The target is the (S)-ureidoglycine aminohydrolase cupin domain-containing protein from Microbacteriaceae, and this sequence may cover just one domain of it: MIDSTLRTAALALQLTFDPVATEQVVDGTPQTGYAELEPLGAGEVGVWEMTAGAMSDTEVDELFIVIAGSAEVEFVDTGEKVAYGVGDIGRLHAGQRTIWRVADRIRKVYITPPAR

Its binding site spans several strands and nearby loops. The starting binder is a 126-residue nanobody: EVQLLESGGGLVQPGGSLRLSCAASGFPLGGQAMSWVRQAPGKGPEWVSGIRGSGSDTYYADSVQGRFTISRDNSKNTLYLQMNSLRAEDTAVYYCARLKSQGRYYDWGNVAAWSRGQGTLVTVSS

Co-folded model of the target and the binder:
Amino acid sequence: MIDSTLRTAALALQLTFDPVATEQVVDGTPQTGYAELEPLGAGEVGVWEMTAGAMSDTEVDELFIVIAGSAEVEFVDTGEKVAYGVGDIGRLHAGQRTIWRVADRIRKVYITPPAR
Amino acid sequence: EVQLLESGGGLVQPGGSLRLSCAASGFPLGGQAMSWVRQAPGKGPEWVSGIRGSGSDTYYADSVQGRFTISRDNSKNTLYLQMNSLRAEDTAVYYCARLKSQGRYYDWGNVAAWSRGQGTLVTVSS
């Protein structure tokens, strides 16, 4: 919870990492971690990180801001590839199939709509 | 290392109550979306209840709505499931589960998105 009189240091936040499921690994041994920080109305604000490697995913509606590192995201259905670095804002739509390719790490603050 | 250890299962008569506990270690429970998943003998896993990693919003399968209550105590790193008005069809192994980070999408009923603990057996029988 983010108190109005305090702040959360999203860059320094310790995350618990899990290996990417074997069927989603595209390259290397990527891991991901997250923390849900604050409900905003029915939506959610949190932090997410991926380590070096490549993974496939099916996305949800999300807006994110990259706060550390970088990644290339390939949108499989259109063939488009987008590079994200610190300060970039990205938008993902539910059902998009992606491949995330990370050379070192990427950490993002994300905003998602309420769970269904 | 990440571990989830369920306890509190046992034999109970129909109409009875049980409280399940799940001790989490290796990670802070706060910030993690959590669920209870159950698996009855000879059946596939079924999502039962979930709680958001932030705030206190809770969610329930129709089969348990009004009878079960999920809660957590982040200071004790423990998740709970209070089960009231138990029925024979509630007999199952109950698993504490943490949402996998690549599955941030909350399709609560998608059991593959949940990383389960060891489970605790609940038997509802006269």

The site includes the target's acidic D18, E36, E44, D57 and E59 and its aromatic Y34, W48 and Y110. Numbering runs sequentially along each chain, without an antibody scheme. All structures and outcomes here are computed predictions, untested by experiment.

Do the binder replacements R52F and Y106L together push affinity up or down? Down, the prediction says. In CDR2, R52 forms a salt bridge with target E44 and a hydrogen bond to the backbone of target G43, whereas phenylalanine offers only packing. In CDR3, leucine at 106 loses tyrosine's hydrogen bond to target E36. Removing polar partners from an acidic surface probably hurts, and the starting design stays.

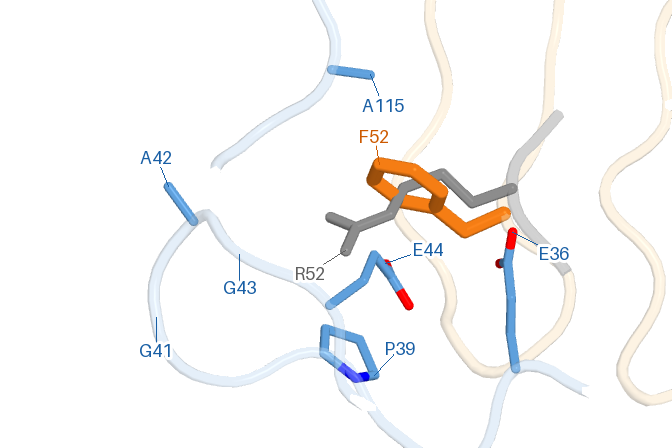
R52F near target G43, E44 and A115, with the old side chain gray, the new one orange and target residues blue. Each close-up shows one of several predicted models, with close polar atoms joined by dashes; the text counts only contacts that most of the models share.

Is the S101G variant a weaker or stronger partner for the target? Stronger, as modelled. Serine in this CDR3 position hydrogen-bonds to target T32 and rests against target Y34. Glycine bonds through its backbone to target D18 and T32, and binder R104 gains a salt bridge with target E59. Losing the side chain may let the loop settle closer. S101G is carried forward.

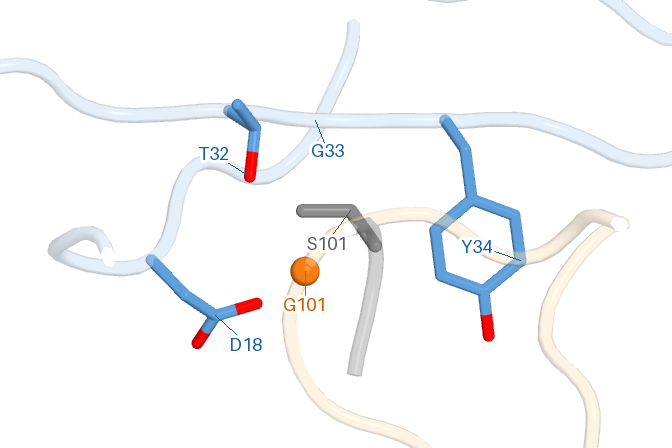
S101G beside target D18, T32, G33 and Y34.

Does A33I improve recognition of the target? Yes, predicted recognition improves. This CDR1 residue keeps its backbone hydrogen bond to target Y34, and the larger side chain now lies against target Y34 and E36. That added packing is a plausible cause, and A33I joins the best design so far.

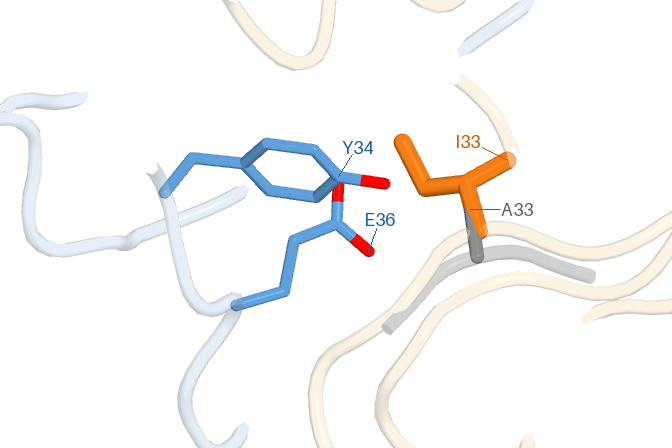
A33I beside target Y34 and E36.

Will R52W, L99I and Y106F let the binder engage more strongly? No, far less strongly, by prediction. Tryptophan covers target E36, E44 and P114 but cannot reproduce the salt bridge that R52 now makes with target E36. Isoleucine keeps the backbone bond to target Y34, while phenylalanine loses tyrosine's contact with target V60. The lost charge is a suspect, though its effect is not isolated. None of the three is kept.

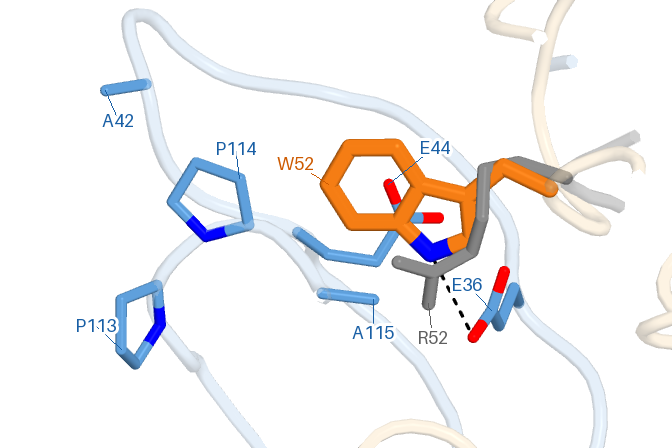
R52W near target E36, E44 and P114.

True or false: the Y106R variant and the best design so far bind about equally? True, their predicted binding is similar. Both side chains lean on target V60, and arginine makes no salt bridge here, so its charge apparently adds little. Tyrosine stays.

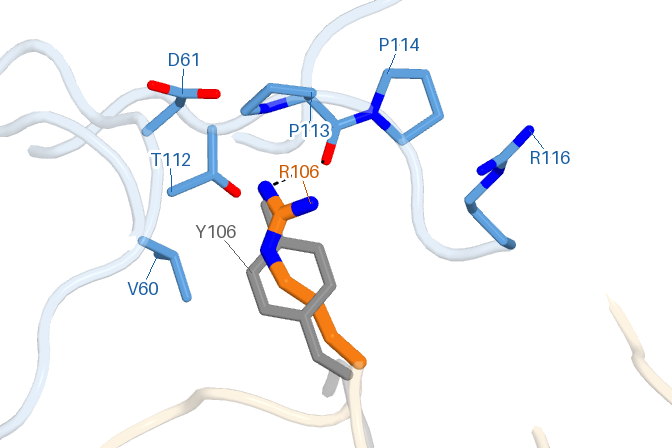
Y106R near target V60, D61 and P113.

Which way would you expect Y105E to move affinity? Neither way, the calculation suggests. Tyrosine lies along target P113, P114 and A115 and hydrogen-bonds to the backbone of P113, while glutamate touches target V60 instead. The tyrosine's contacts seem dispensable, but with no gain the replacement is set aside.

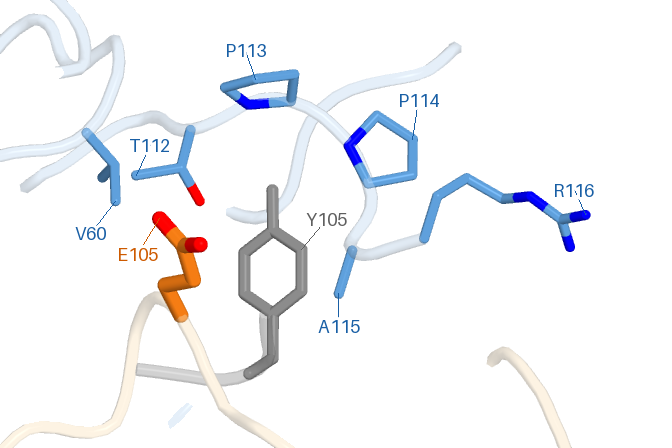
Y105E near target V60, P113, P114 and A115.

Is a variant with G53I, R98K and G101Q a weaker or stronger partner? Much weaker in the model, and its pose shifts. Lysine preserves the salt bridge to target D18. However, position 53 loses its backbone hydrogen bond to target E36, and position 101 loses its own to target D18, with glutamine only grazing the surface. Larger residues may keep the backbone from approaching, although the blame cannot be divided. All three are dropped.

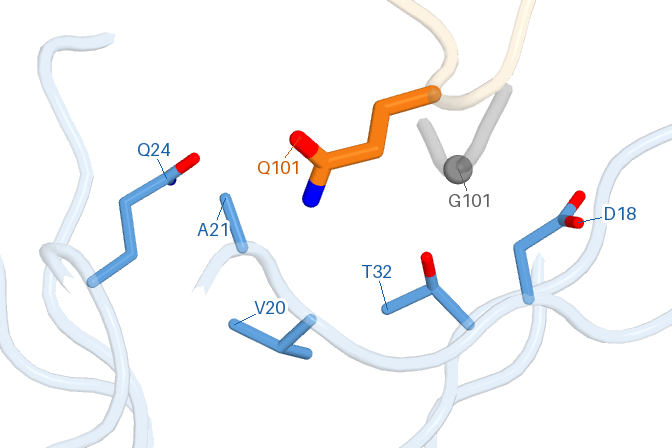
G101Q near target D18, V20, A21, Q24 and T32.

Does G101P confer better recognition? No, predicted recognition worsens sharply. Proline sits against target T32, G33 and Y34, but the backbone bond to target D18 disappears, as does binder K100's contact with that residue. Proline has no backbone NH to donate and restricts the loop's shape, either of which could explain the loss. Glycine stays.

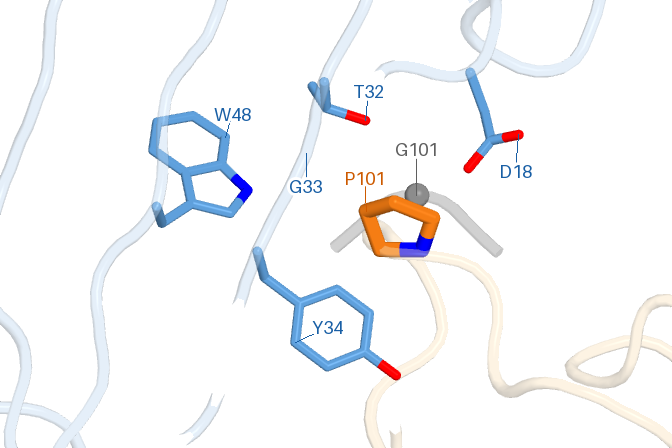
G101P near target D18, T32, G33 and Y34.

Will L99K, Q102N and Y106R let the binder engage more strongly? Yes, stronger engagement is predicted. Position 106 leaves target V60 for a salt bridge with target E36 and contact with target A115. K99 retains the backbone bond to target Y34, while N102 gives up glutamine's hydrogen bond to target D57. Added positive charge should suit this acidic site, but Y106R alone made little difference, so at least one companion seems to matter. All three are carried forward.

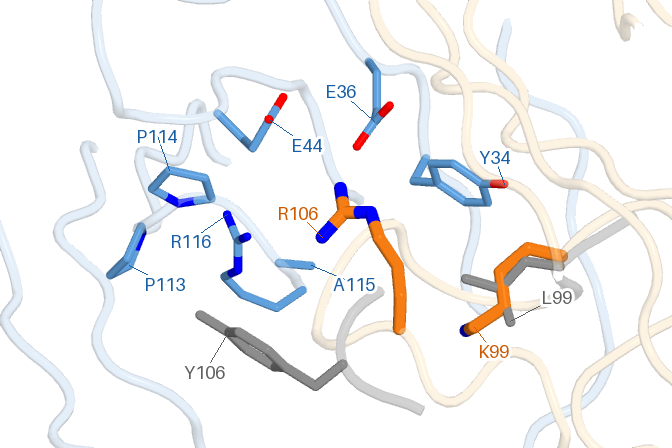
Y106R and L99K near target Y34, E36, E44 and A115.

True or false: a variant with K99L and G101S binds about as well as the best design so far? False; it is predicted to bind worse. Leucine keeps the backbone bond to target Y34. Serine adds contacts along target T32 to Y34 but loses glycine's backbone bond to target W48. Binder R52 and R106 also lose their salt bridges to target E44 and E36, respectively, suggesting that the disturbance spreads. Neither replacement is kept.

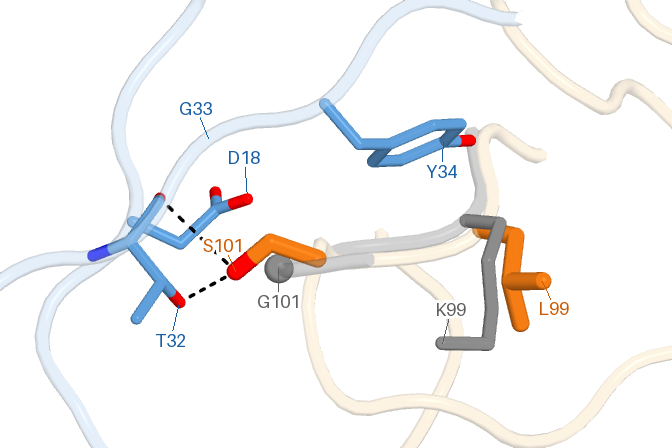
G101S and K99L near target D18, T32, G33 and Y34.

Does R98T push affinity up or down? Far down, according to the prediction. R98, at the base of CDR3, forms a salt bridge with target D18, and with threonine the binder can no longer be placed reliably. A short, neutral side chain cannot supply that pairing, so the bridge is probably an anchor. R98 stays.

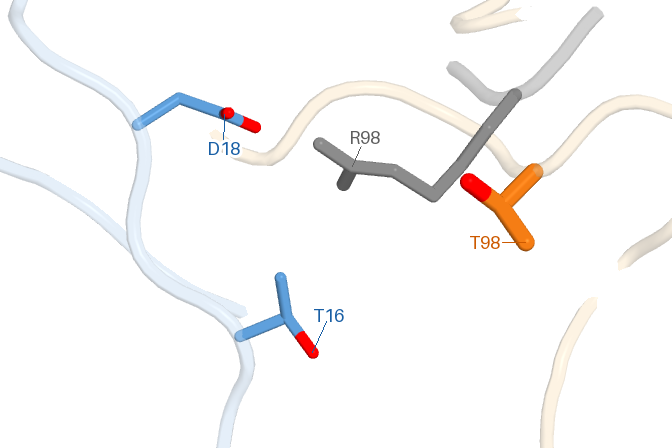
R98T near target T16 and D18.

Is the G103P variant a weaker or stronger partner? Apparently neither, as modelled. Glycine in this CDR3 position only skims target Y34, E36 and Y110, whereas proline's ring rests against all three. The extra contact brings no clear benefit, for reasons the contacts do not reveal, and the best design so far is unchanged.

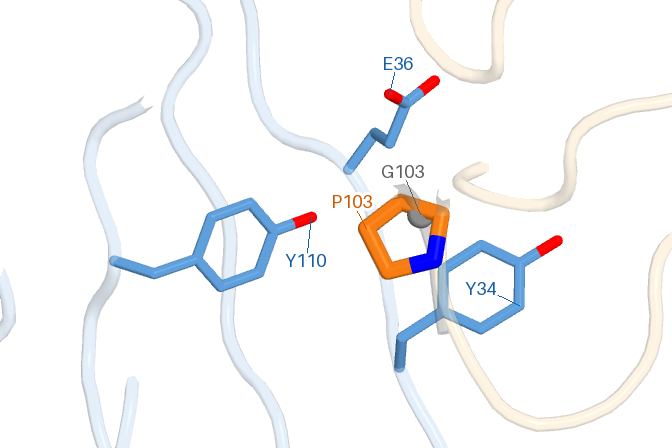
G103P beside target Y34, E36 and Y110.

Do I33A and G101S improve recognition? No, computed recognition is far worse. Alanine gives up isoleucine's packing against target Y34 and E36, and serine loses the backbone bond to target D18. The pose shifts, breaking the salt bridges from binder R52 to target E44 and from binder R104 to target D57. Serine's earlier showing makes it a suspect, but either replacement could contribute. Both are set aside.

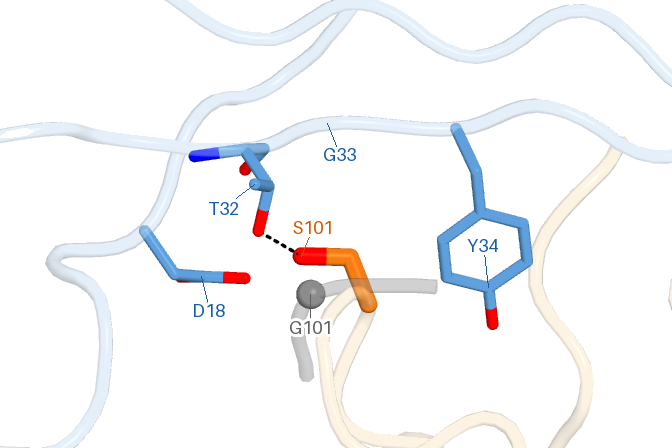
G101S near target D18, T32, G33 and Y34.

Will N102T let the binder engage more strongly? No, about as strongly in the prediction. Asparagine and threonine both merely brush target Y34 and W48, so exchanging these small polar residues probably changes little. N102 stays.

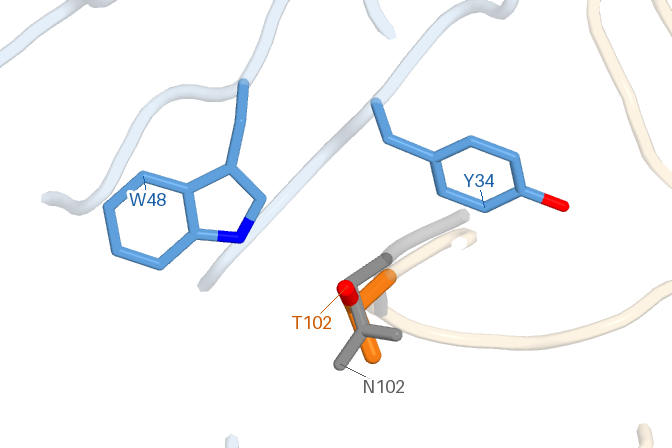
N102T near target Y34 and W48.

True or false: K99L, K100T and G101S together leave binding about the same? False; predicted binding is far worse. Position 99 keeps its backbone bond, but position 101 loses its bond to target W48, and binder R106 loses its bridge to target E36. Threonine still touches target D18, though without lysine's complementary charge. Since K99L with G101S did less harm, K100 appears to help, at least in this setting. The variant is discarded.

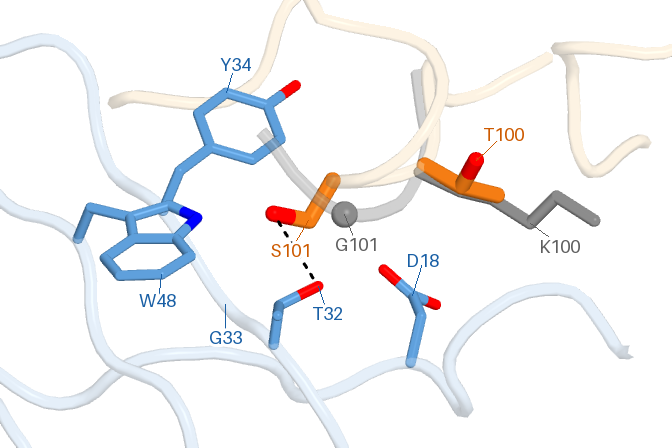
G101S and K100T near target D18, T32, Y34 and W48.

Which way do G101S, G103S and R106K move affinity? Down, the model predicts. S101 loses glycine's backbone bonds to target D18, T32 and W48, and S103 finds no lasting contact. K106 lies against target V60 instead of pairing with target E36, so retaining the charge does not guarantee the bridge. These losses could share the blame, and none of the replacements is kept.

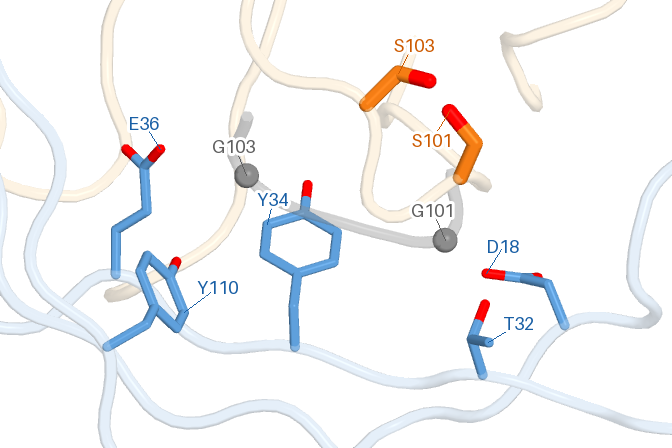
G101S and G103S near target D18, T32, Y34, E36 and Y110.

Is a variant with I33A and G103P a weaker or stronger partner? Stronger, by prediction. Alanine keeps its backbone bond but stops packing against target Y34 and E36, and proline takes up contact with those same residues. Binder R106 moves from target E36 to a salt bridge with target D57 and a hydrogen bond to the backbone of target T58. G103P was neutral alongside I33, so the smaller alanine may give the proline-bearing loop room to settle. Both are carried forward.

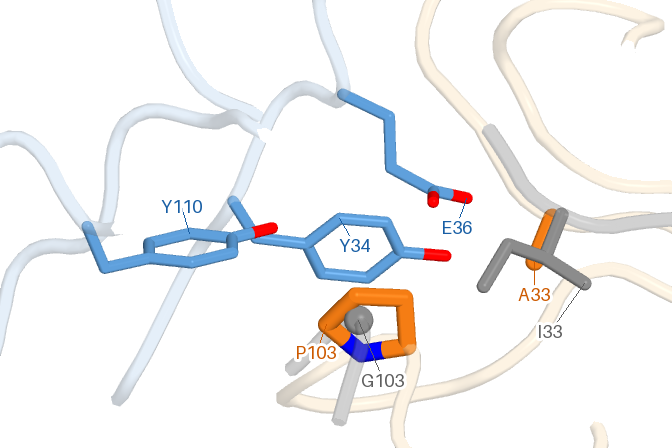
G103P and I33A beside target Y34, E36 and Y110.

Does P103N improve recognition? No, predicted recognition falls steeply. Asparagine makes no lasting contact where proline rested against target Y34 and E36. The pose shifts, binder Q32 loses its packing against target Y34, and binder R104 loses its bridge to target E59. Proline probably supplies both packing and a useful loop shape in this setting, and it stays.

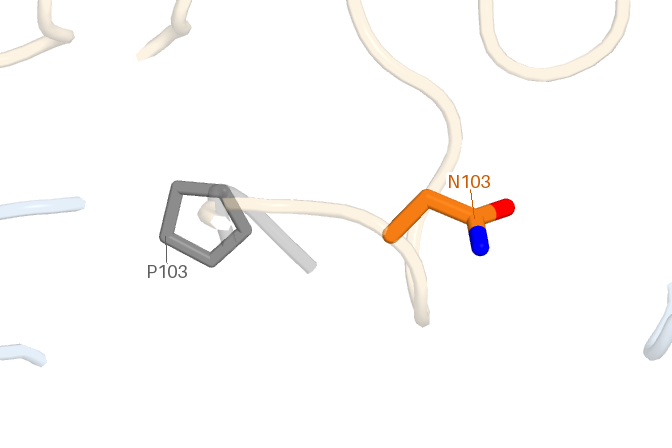
P103N, with the old binder laid onto the new pose and no target residue close enough to be drawn.

The best design overall carries L99K, S101G, Q102N, G103P and Y106R, with alanine restored at 33. It is predicted to bind far better than the start, through a confidently modelled interface: EVQLLESGGGLVQPGGSLRLSCAASGFPLGGQAMSWVRQAPGKGPEWVSGIRGSGSDTYYADSVQGRFTISRDNSKNTLYLQMNSLRAEDTAVYYCARKKGNPRYRDWGNVAAWSRGQGTLVTVSS

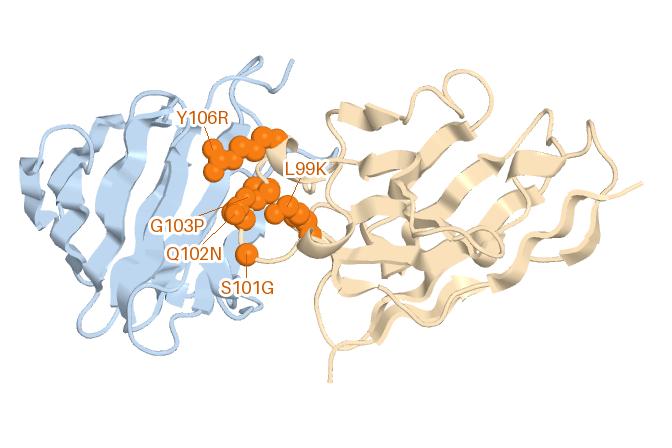
The whole final complex, with the target pale blue, the binder pale orange and side chains that differ from the start as orange spheres.

The predictions favor a binder that meets this target's acidic residues with positive side chains. Binder R98 pairs with target D18, R52 with target E36 and E44, R104 with target D57 and E59, and R106 with target D57, while binder K100 lies against target D18. The evidence is most direct for R98, and the value of R106 seems to depend on its neighbors.

They also favor close backbone contact. Glycine at binder 101 bonds to target D18, T32 and W48, binder G31 and G53 bond to target E36, and the backbone at binder 33 and 99 bonds to target Y34. Over target Y34 and E36, nonpolar packing is preferred, best supplied here by proline at 103 together with alanine at 33. Binder positions 102 and 105 tolerate the single replacements tried.

The predictions argue against adding a side chain at 101, putting threonine at 98 or exchanging P103 for asparagine. Aromatic residues at 52 also fare poorly, though they were tried only alongside other replacements.